# Reading a Binder Against a PsbP-Domain Protein, Replacement by Replacement

## The surface and the starting design

The target is a PsbP C-terminal domain-containing protein from Bacteria. The binder covers a mostly greasy surface on it: a sheet lined with leucine, valine and alanine, a neighbouring helix, and loops that add proline, phenylalanine and glycine. Charged and polar residues are scattered among these. The binder is a minibinder of 78 residues, a five-stranded sheet followed by one helix.

Every structure here was computed, and every verdict on binding was read from those models and not from an experiment.

Target sequence: MIFRLLLPILLAGCVSLPRSFHALHYRNQTVFLDRHHSYKVGPLSEGWQMQANKNPGILFKHKDYHATIATEALCGAAFEDLSLDLLTEHLLVGLKNIKKSKTETWQLSGREALYTLAQAELDGVAVQLNIVVLKKNECQFDFLATSFPQFGREVSNDFENFVKGFDY

Starting binder sequence: MQEEFYIEKNGKKYRVLVREIKDKSNDKLYLLVQFREEGDDDESFLVTFEVDEDGELKISAERRYGFPLDTFIDFLRQ

Predicted structure:
Amino acid sequence: MIFRLLLPILLAGCVSLPRSFHALHYRNQTVFLDRHHSYKVGPLSEGWQMQANKNPGILFKHKDYHATIATEALCGAAFEDLSLDLLTEHLLVGLKNIKKSKTETWQLSGREALYTLAQAELDGVAVQLNIVVLKKNECQFDFLATSFPQFGREVSNDFENFVKGFDY
Amino acid sequence: MQEEFYIEKNGKKYRVLVREIKDKSNDKLYLLVQFREEGDDDESFLVTFEVDEDGELKISAERRYGFPLDTFIDFLRQ
Repeated sequence: MIFRLLLPILLAGCVSLPRSFHALHYRNQTVFLDRHHSYKVGPLSEGWQMQANKNPGILFKHKDYHATIATEALCGAAFEDLSLDLLTEHLLVGLKNIKKSKTETWQLSGREALYTLAQAELDGVAVQLNIVVLKKNECQFDFLATSFPQFGREVSNDFENFVKGFDY
Repeated sequence: MQEEFYIEKNGKKYRVLVREIKDKSNDKLYLLVQFREEGDDDESFLVTFEVDEDGELKISAERRYGFPLDTFIDFLRQ
């Protein structure tokens, strides 16, 4: 157990650390990391619209389900050689009452990937999350869908098609 | 377990979320710490600490983080 009184003081130093991230670009089922590196993703059904994303990842919102699908790659200096379980937990920070209803190992582009289906609360609202993480060639690849539970099946199907087209 | 608190640095206020996780693959204890600047949702980042047996923290990873949960939260609030 970490001492709670000292943690805020210790963590205040971390907000001064410089951050440098490459913006990703998306075109025609391809995410470009830079001029020489890109990865493929699967198709998205009608209704998914790419959003102007202030963050480095690529983000889609569904016009009818109000759900999101996103992907990001962290390579080289940003690559974190941690377990897939821990990398999945990174994507769950900020959620409450997390219950993982499914965890599966997938094979994507010749590498092990970890699929997690979870239910949780986000600001008091019940949500479903679909997560896939994998590592290849000193890159971490994240895929995340967030949806209302009533559209969970439809979003899961679309998310899985998107992720299963991964190739790097 | 997840803790929430606020810190201030250089006139900026940050919402801090801390989650303690034991990684089953290596039996090590980690703190996953997300920093989100209040008043501007464009800047968040995650710092991962490994906790050693003496309770001391070692930075294991850092990354800029404003990935889709923040964007989904914004949709919920509209």

In the starting model, binder strands 1 to 4 lay along the target's N-terminal segment (Leu7 to Arg19) and its helix around Glu89 and His90. The binder's own helix set Phe72 and Leu76 against target Val125, Val127 and Phe148. Charge pairs ringed this core, among them binder Arg19 with target Glu89 and binder Arg63 with target Asp142.

Each variant below is compared with the template, the best design so far.

## F45L

This variant replaced Phe45, on binder strand 4, with leucine, and predicted binding was unchanged. Phe45 had rested on target Cys14, Val15 and Arg19; Leu45 kept only a light touch on Cys14. The smaller side chain probably reached less of the target, yet the loss made no clear difference. The template stayed as it was.

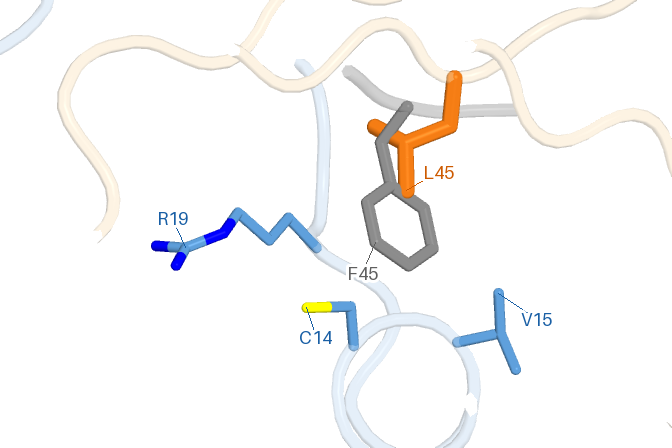
F45L on binder strand 4, with the old side chain in gray, the new one in orange and target residues Cys14, Val15 and Arg19 in blue. Throughout, dashed lines are the polar contacts of just the one model drawn; the text goes by what most predictions agree on, which may be fewer bonds.

## E62M

Here Glu62, on strand 5, became methionine, and the modelled interface came out about level with the template. Glu62 had only grazed target Leu17, whereas Met62 settled against it. An uncharged, flexible side chain suits a leucine neighbour, but one added contact was apparently too little to matter. The template was kept.

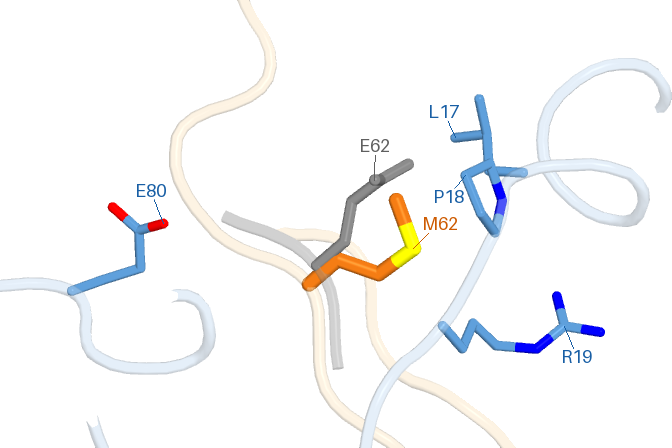
E62M on binder strand 5, near target residues Leu17, Pro18, Arg19 and Glu80.

## L17F, F49Y and L69V

Three replacements came together: L17F on strand 2, F49Y on strand 4 and L69V on the helix. The variant was predicted to bind better and became the new template. Leu17 had lightly touched target Val93 and Gly94; Phe17 lay firmly on Gly94. Tyr49 kept Leu11 and exchanged Cys14 for Val15. Val69 gave up Leu95 and Leu122 for a slight contact with Leu144. Elsewhere, binder Arg15 gained a salt bridge with target Asp123. The larger ring at position 17 may have helped, but the three effects cannot be separated.

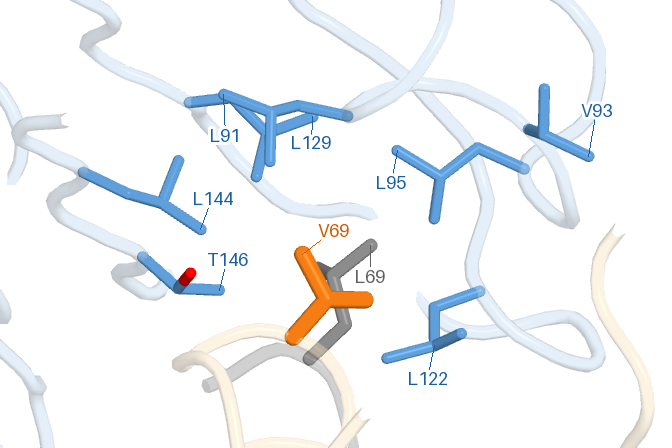
L69V on the binder helix, facing target residues Leu91, Val93, Leu95, Leu122, Leu129, Leu144 and Thr146.

## F75D

Replacing Phe75, on the binder helix, with aspartate left predicted binding unchanged. In this template Phe75 sat against target His66. Asp75 turned to target Lys61 and formed a salt bridge with it. Opposite charges attract, so the new pair may have offset the lost aromatic contact. The phenylalanine remained in the template.

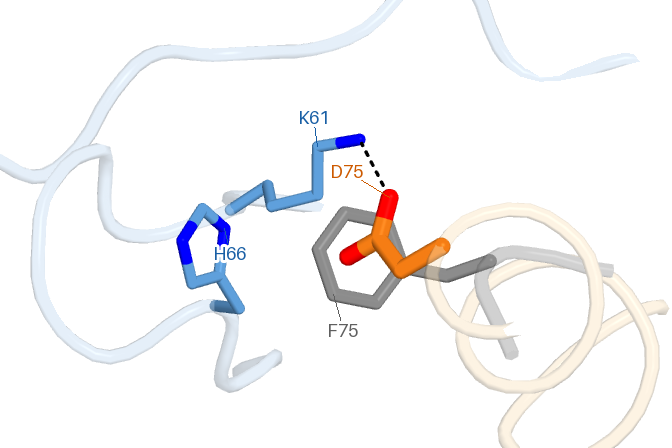
F75D on the binder helix, with target residues Lys61 and His66.

## L46H

With Leu46, on strand 4, changed to histidine, the variant was expected to be a stronger binder, and it became the template. Leu46 had packed against target His90; His46 covered both His90 and Leu91. As the only replacement, it can take the credit, though contacts shifted elsewhere too: binder Tyr49 gained a hydrogen bond to the backbone of target Ser16, while Asp23 lost one to Ser83. An aromatic, polar ring plausibly suits a spot beside another histidine.

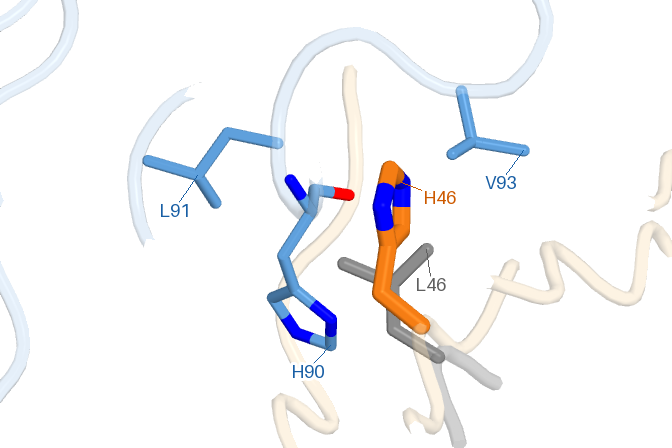
L46H on binder strand 4, with target residues His90, Leu91 and Val93.

## Y30I and S60V

This variant paired Y30I on strand 3 with S60V on strand 5, and its predicted binding matched the template's. Tyr30 had packed on target Leu82 and Leu86, but Ile30 only brushed Leu86. Val60, in contrast, gained a hold on Leu82, and its backbone formed a hydrogen bond to Gln140. The gain at one position may have balanced the loss at the other, though the pair leaves this untested. Neither replacement was carried forward.

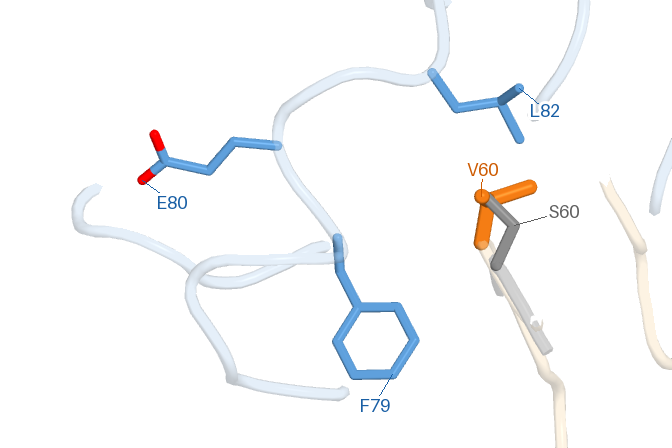
S60V on binder strand 5, with target residues Phe79, Glu80 and Leu82.

## E20V, Y65V and F75L

Valine replaced Glu20 on strand 2 and Tyr65 in the loop before the helix, while leucine replaced Phe75. The modelled interface deteriorated, and the template stood. Glu20 had packed on target Met1 and hydrogen-bonded to the backbone of Ile2; Val20 held nothing steadily. Val65 traded Tyr65's contact with Asn55 for a faint one with Pro56. Leu75 kept His66 and gained Lys61, but lost Phe148. Valine cannot make the side-chain hydrogen bond that glutamate made, which may be part of the cost, but no single replacement can be blamed.

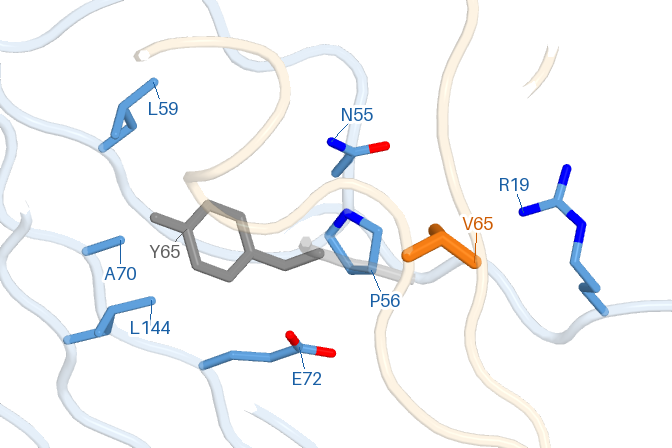
Y65V in the binder loop before the helix, with target residues Arg19, Asn55, Pro56, Leu59, Ala70, Glu72 and Leu144.

## Q34I

Isoleucine in place of Gln34, on strand 3, was predicted to bind worse, so glutamine stayed. Both side chains packed on target Val93, so the direct contacts do not explain the result. The whole pose shifted, and binder Lys9 lost its hydrogen bond to the backbone of target Val15.

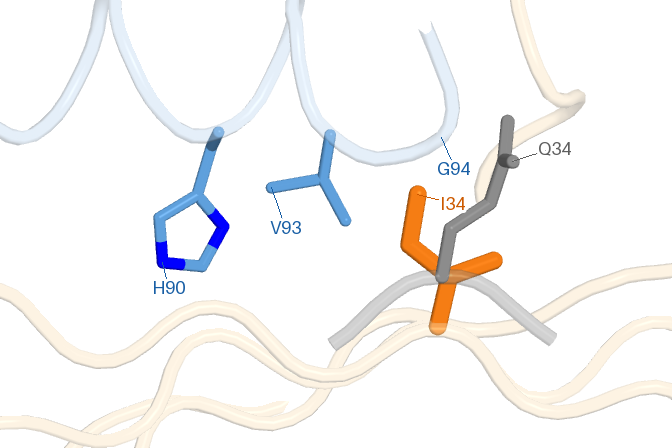
Q34I on binder strand 3, with target residues His90, Val93 and Gly94.

## E3T, F17Q and R64M

These replacements fell on strand 1, strand 2 and the loop before the helix, and together they made for a much weaker predicted binder. The template was unchanged. Glu3 had formed a salt bridge with target Arg4, which Thr3 could not replace. Gln17 still lay on Gly94, as Phe17 had. Arg64 had packed on target Phe21 and Pro56 and hydrogen-bonded to the backbone of Arg19; Met64 made only slight contacts. The lost charge and hydrogen bonding probably hurt, though the shares remain unknown.

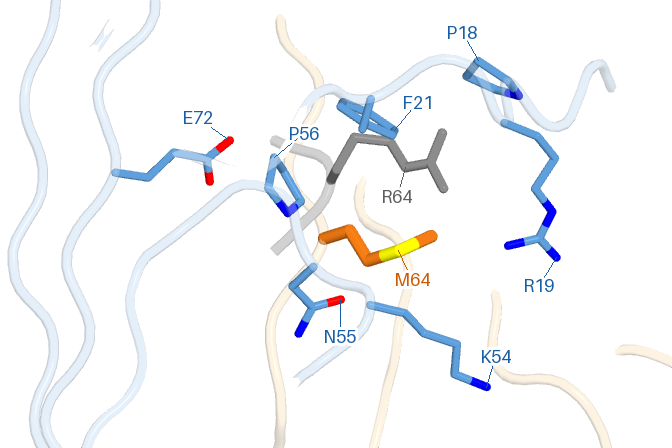
R64M in the binder loop before the helix, with target residues Pro18, Arg19, Phe21, Lys54, Asn55, Pro56 and Glu72.

## V18I, F67W and L76R

This variant combined V18I on strand 2, F67W in the loop and L76R on the helix. Predicted binding was reduced, and none of the three was kept. Ile18 packed more fully on target Leu7 and Leu11 than Val18 had. Trp67 kept Leu144 but exchanged Leu95 and Leu129 for Ala70 and Asp142. Leu76 had rested on Val125 and Phe148, while Arg76 scarcely met Val125. A charged side chain is a poor match for that greasy patch, a likely but unisolated cause.

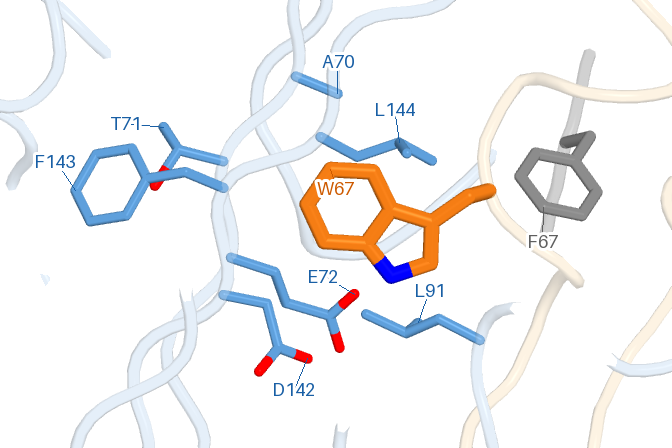
F67W in the binder loop before the helix, with target residues Ala70, Thr71, Glu72, Leu91, Asp142, Phe143 and Leu144.

## G66L and F67D

Two neighbouring loop residues changed here, Gly66 to leucine and Phe67 to aspartate. The modelled interface improved, and both entered the template. Gly66 had made no steady contact, whereas Leu66 packed on target Ala70, Thr71, Glu72, Asp142 and Leu144. Asp67 kept only a weak touch on Leu144, where Phe67 had also covered Leu95 and Leu129. Binder Arg63 lost its salt bridge with Asp142 as the pose shifted. The greasy side chain gained at position 66 may have outweighed these losses, but the replacements were not tested apart.

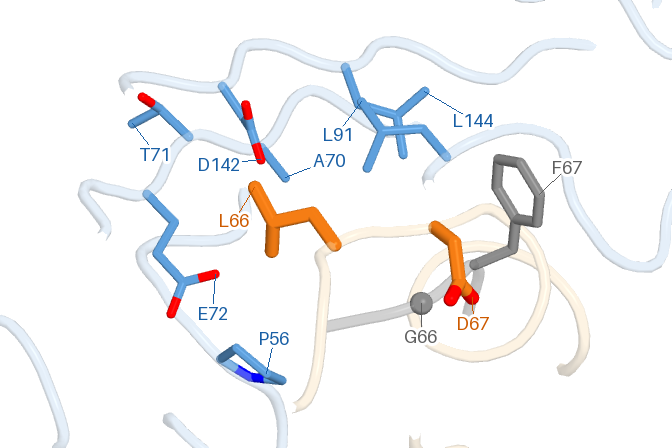
G66L and F67D in the binder loop before the helix, with target residues Pro56, Ala70, Thr71, Glu72, Leu91, Asp142 and Leu144.

## D41V and L76V

Valine replaced Asp41, in a loop, and Leu76, on the helix; the variant was predicted to bind far worse and was dropped. Position 41 had no steady target contact before or after. Leu76 had packed on target Leu122 and Val125, while Val76 met Phe148 instead. The shorter side chain may have filled the site less well, though D41V was also present.

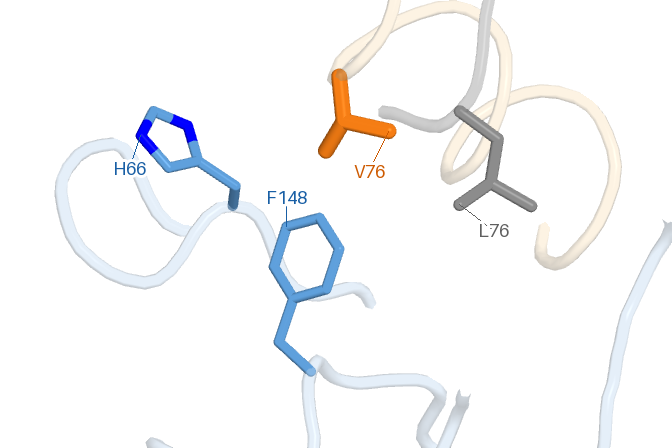
L76V on the binder helix, the old binder laid onto the new pose, with target residues His66 and Phe148.

## F75E

Glutamate in place of Phe75 sharply reduced predicted binding, and the phenylalanine was retained. In this template Phe75 reached target Lys61, His66, Ala67, Thr68 and Phe148. Glu75 kept only Lys61, though it added a salt bridge there. One charge pair apparently could not repay the loss of such broad aromatic contact. The aspartate tried earlier here had displaced a narrower contact.

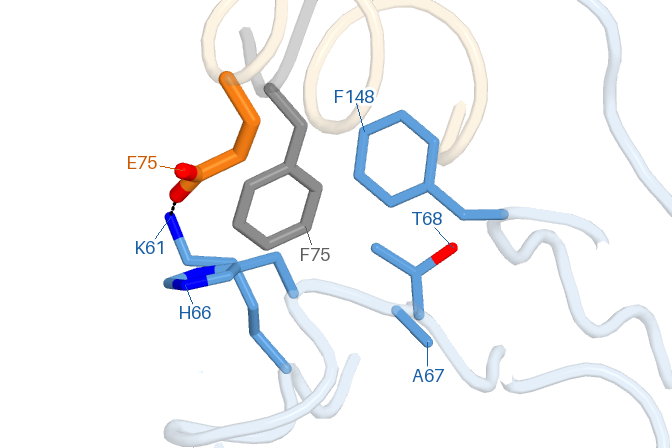
F75E on the binder helix, with target residues Lys61, His66, Ala67, Thr68 and Phe148.

## R36T, Y65K and F75T

With R36T on strand 3, Y65K in the loop and F75T on the helix, the modelled interface deteriorated badly. The template did not change. Arg36 had formed a salt bridge with target Asp123 and a hydrogen bond to the backbone of Gly94; Thr36 made no steady contact. Lys65 moved from light touches on Pro56 and Glu72 to one on Asn55. Thr75 kept only His66. Lost charge pairing and lost aromatic bulk are both plausible causes, but they arrived together.

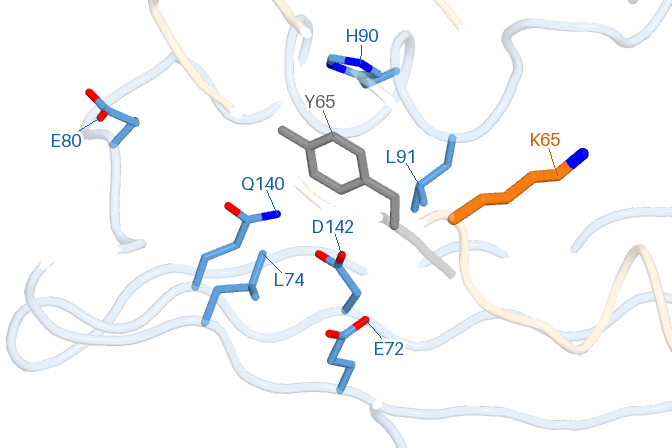
Y65K in the binder loop before the helix, with target residues Glu72, Leu74, Glu80, His90, Leu91, Gln140 and Asp142.

## K13R, Q34K and Y65V

This variant joined K13R on strand 2, Q34K on strand 3 and Y65V in the loop. It was expected to be a stronger binder and became the template. Position 13 made no steady contact either way. Lys34 stayed on target Val93 and added a hydrogen bond to its backbone. Val65 lightly touched Glu72, Leu74 and His90. Binder Thr48 gained a hydrogen bond to Glu80, while Arg36 lost its bonds to Gly94 and Asp123. The new polar contacts may have helped, but the credit cannot be divided.

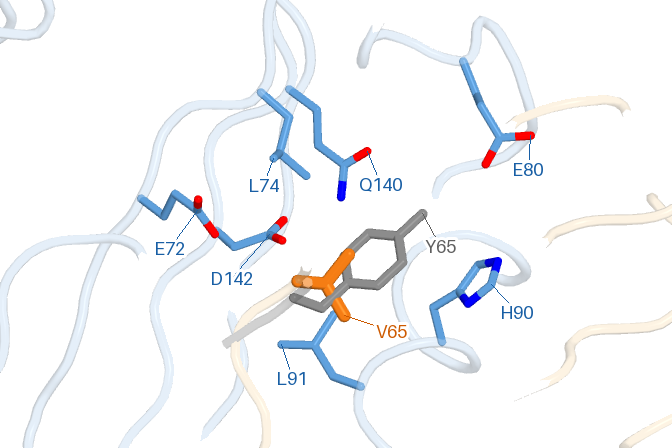
Y65V in the binder loop before the helix, with target residues Glu72, Leu74, Glu80, His90, Leu91, Gln140 and Asp142.

## T48A

Once Thr48, on strand 4, became alanine, the variant was predicted to bind worse, and threonine stayed. Thr48 had hydrogen-bonded to target Glu80 and His90; Ala48 only skimmed Leu82 and His90. Alanine's side chain cannot hydrogen-bond, which likely explains part of the drop, although the pose also moved.

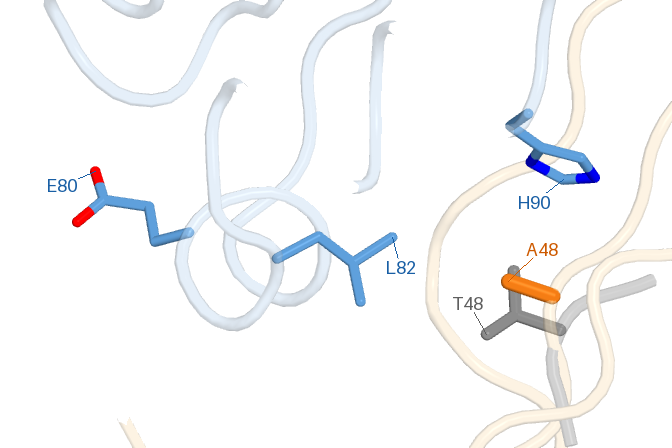
T48A on binder strand 4, with target residues Glu80, Leu82 and His90.

## V47T, V51D and R64K

Two strand 4 replacements, V47T and V51D, came with R64K in the loop, and predicted binding was greatly reduced. The template held. Thr47 lost Val47's slight contact with target His90, and position 51 touched nothing in either model. Lys64 kept Pro56 but lost Phe21, which Arg64 had also covered. Even with the positive charge preserved, lysine covered less here, though its share of the damage is unknown.

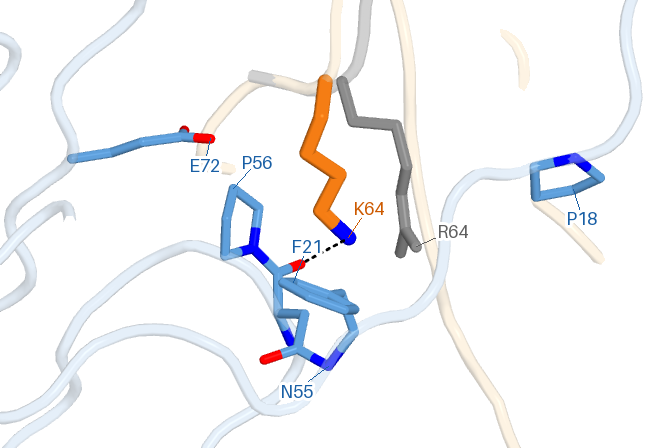
R64K in the binder loop before the helix, with target residues Pro18, Phe21, Asn55, Pro56 and Glu72.

## L76V

Tested alone, valine for Leu76 on the helix was predicted to bind far worse, and leucine was kept. Val76 again gave up target Leu122 and Val125 for Phe148. Binder Asp23 also lost its contacts with Ser83. The missing length of the side chain is the likeliest reason.

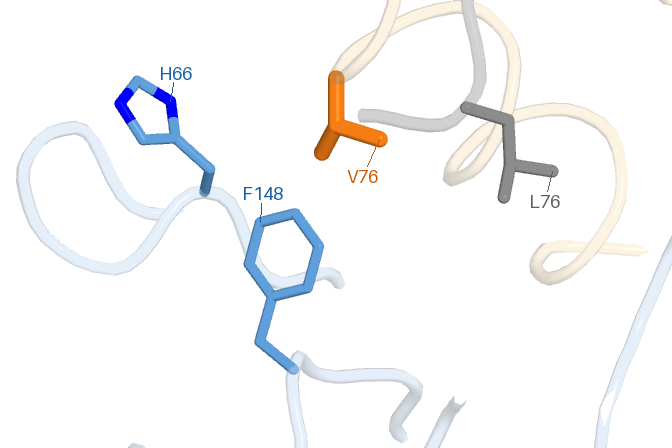
L76V on the binder helix, the old binder laid onto the new pose, with target residues His66 and Phe148.

## The final design

The best design overall was the template formed by K13R, Q34K and Y65V on top of the earlier gains: L17F, F49Y, L69V, L46H, G66L and F67D. It was predicted to bind far better than the starting design, with a confidently modelled interface.

Final binder sequence: MQEEFYIEKNGKRYRVFVREIKDKSNDKLYLLVKFREEGDDDESFHVTYEVDEDGELKISAERRVLDPVDTFIDFLRQ

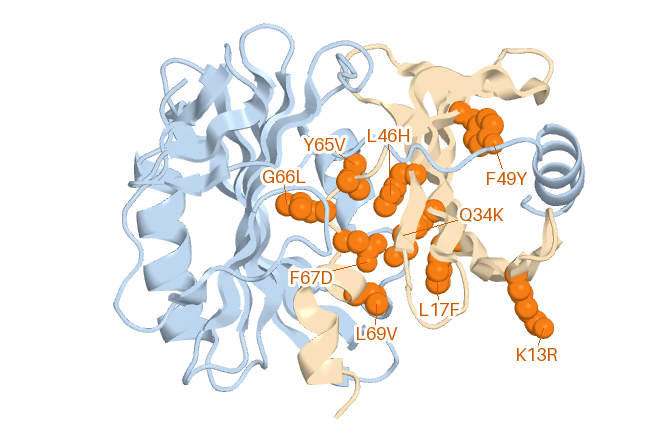
The whole final complex, with the target in pale blue, the binder in pale orange and the side chains that differ from the start as orange spheres.

## What this target wants from a binder

The predictions favor a greasy helix face against the target's sheet. Position 76 wants leucine: valine alone was costly, and arginine did poorly in company. Position 75 favors phenylalanine once it spans Lys61 to Phe148; acids there can pair with Lys61, but aspartate only broke even in an earlier template and glutamate lost heavily. Phe72, never varied, fills the neighbouring ground near Val127 and Phe148.

Around that core, the predictions favor side chains matched to their neighbours. Histidine at position 46 suits His90 and Leu91, and threonine at 48 suits Glu80 and His90. At position 34, by Val93, isoleucine did worse than glutamine, while lysine came in with an improved group. Leucine at 66 and phenylalanine at 17 also arrived in improved groups, so their support is less direct. Arginine at 64 looks worth keeping, since both variants that replaced it fell sharply, though never by that change alone.

What to avoid is trimming or charging the helix's greasy contacts, or removing polar partners such as Thr48 without replacement. Position 65 stays open: valine appeared in both a weaker and a stronger variant, so its effect seems to depend on its surroundings.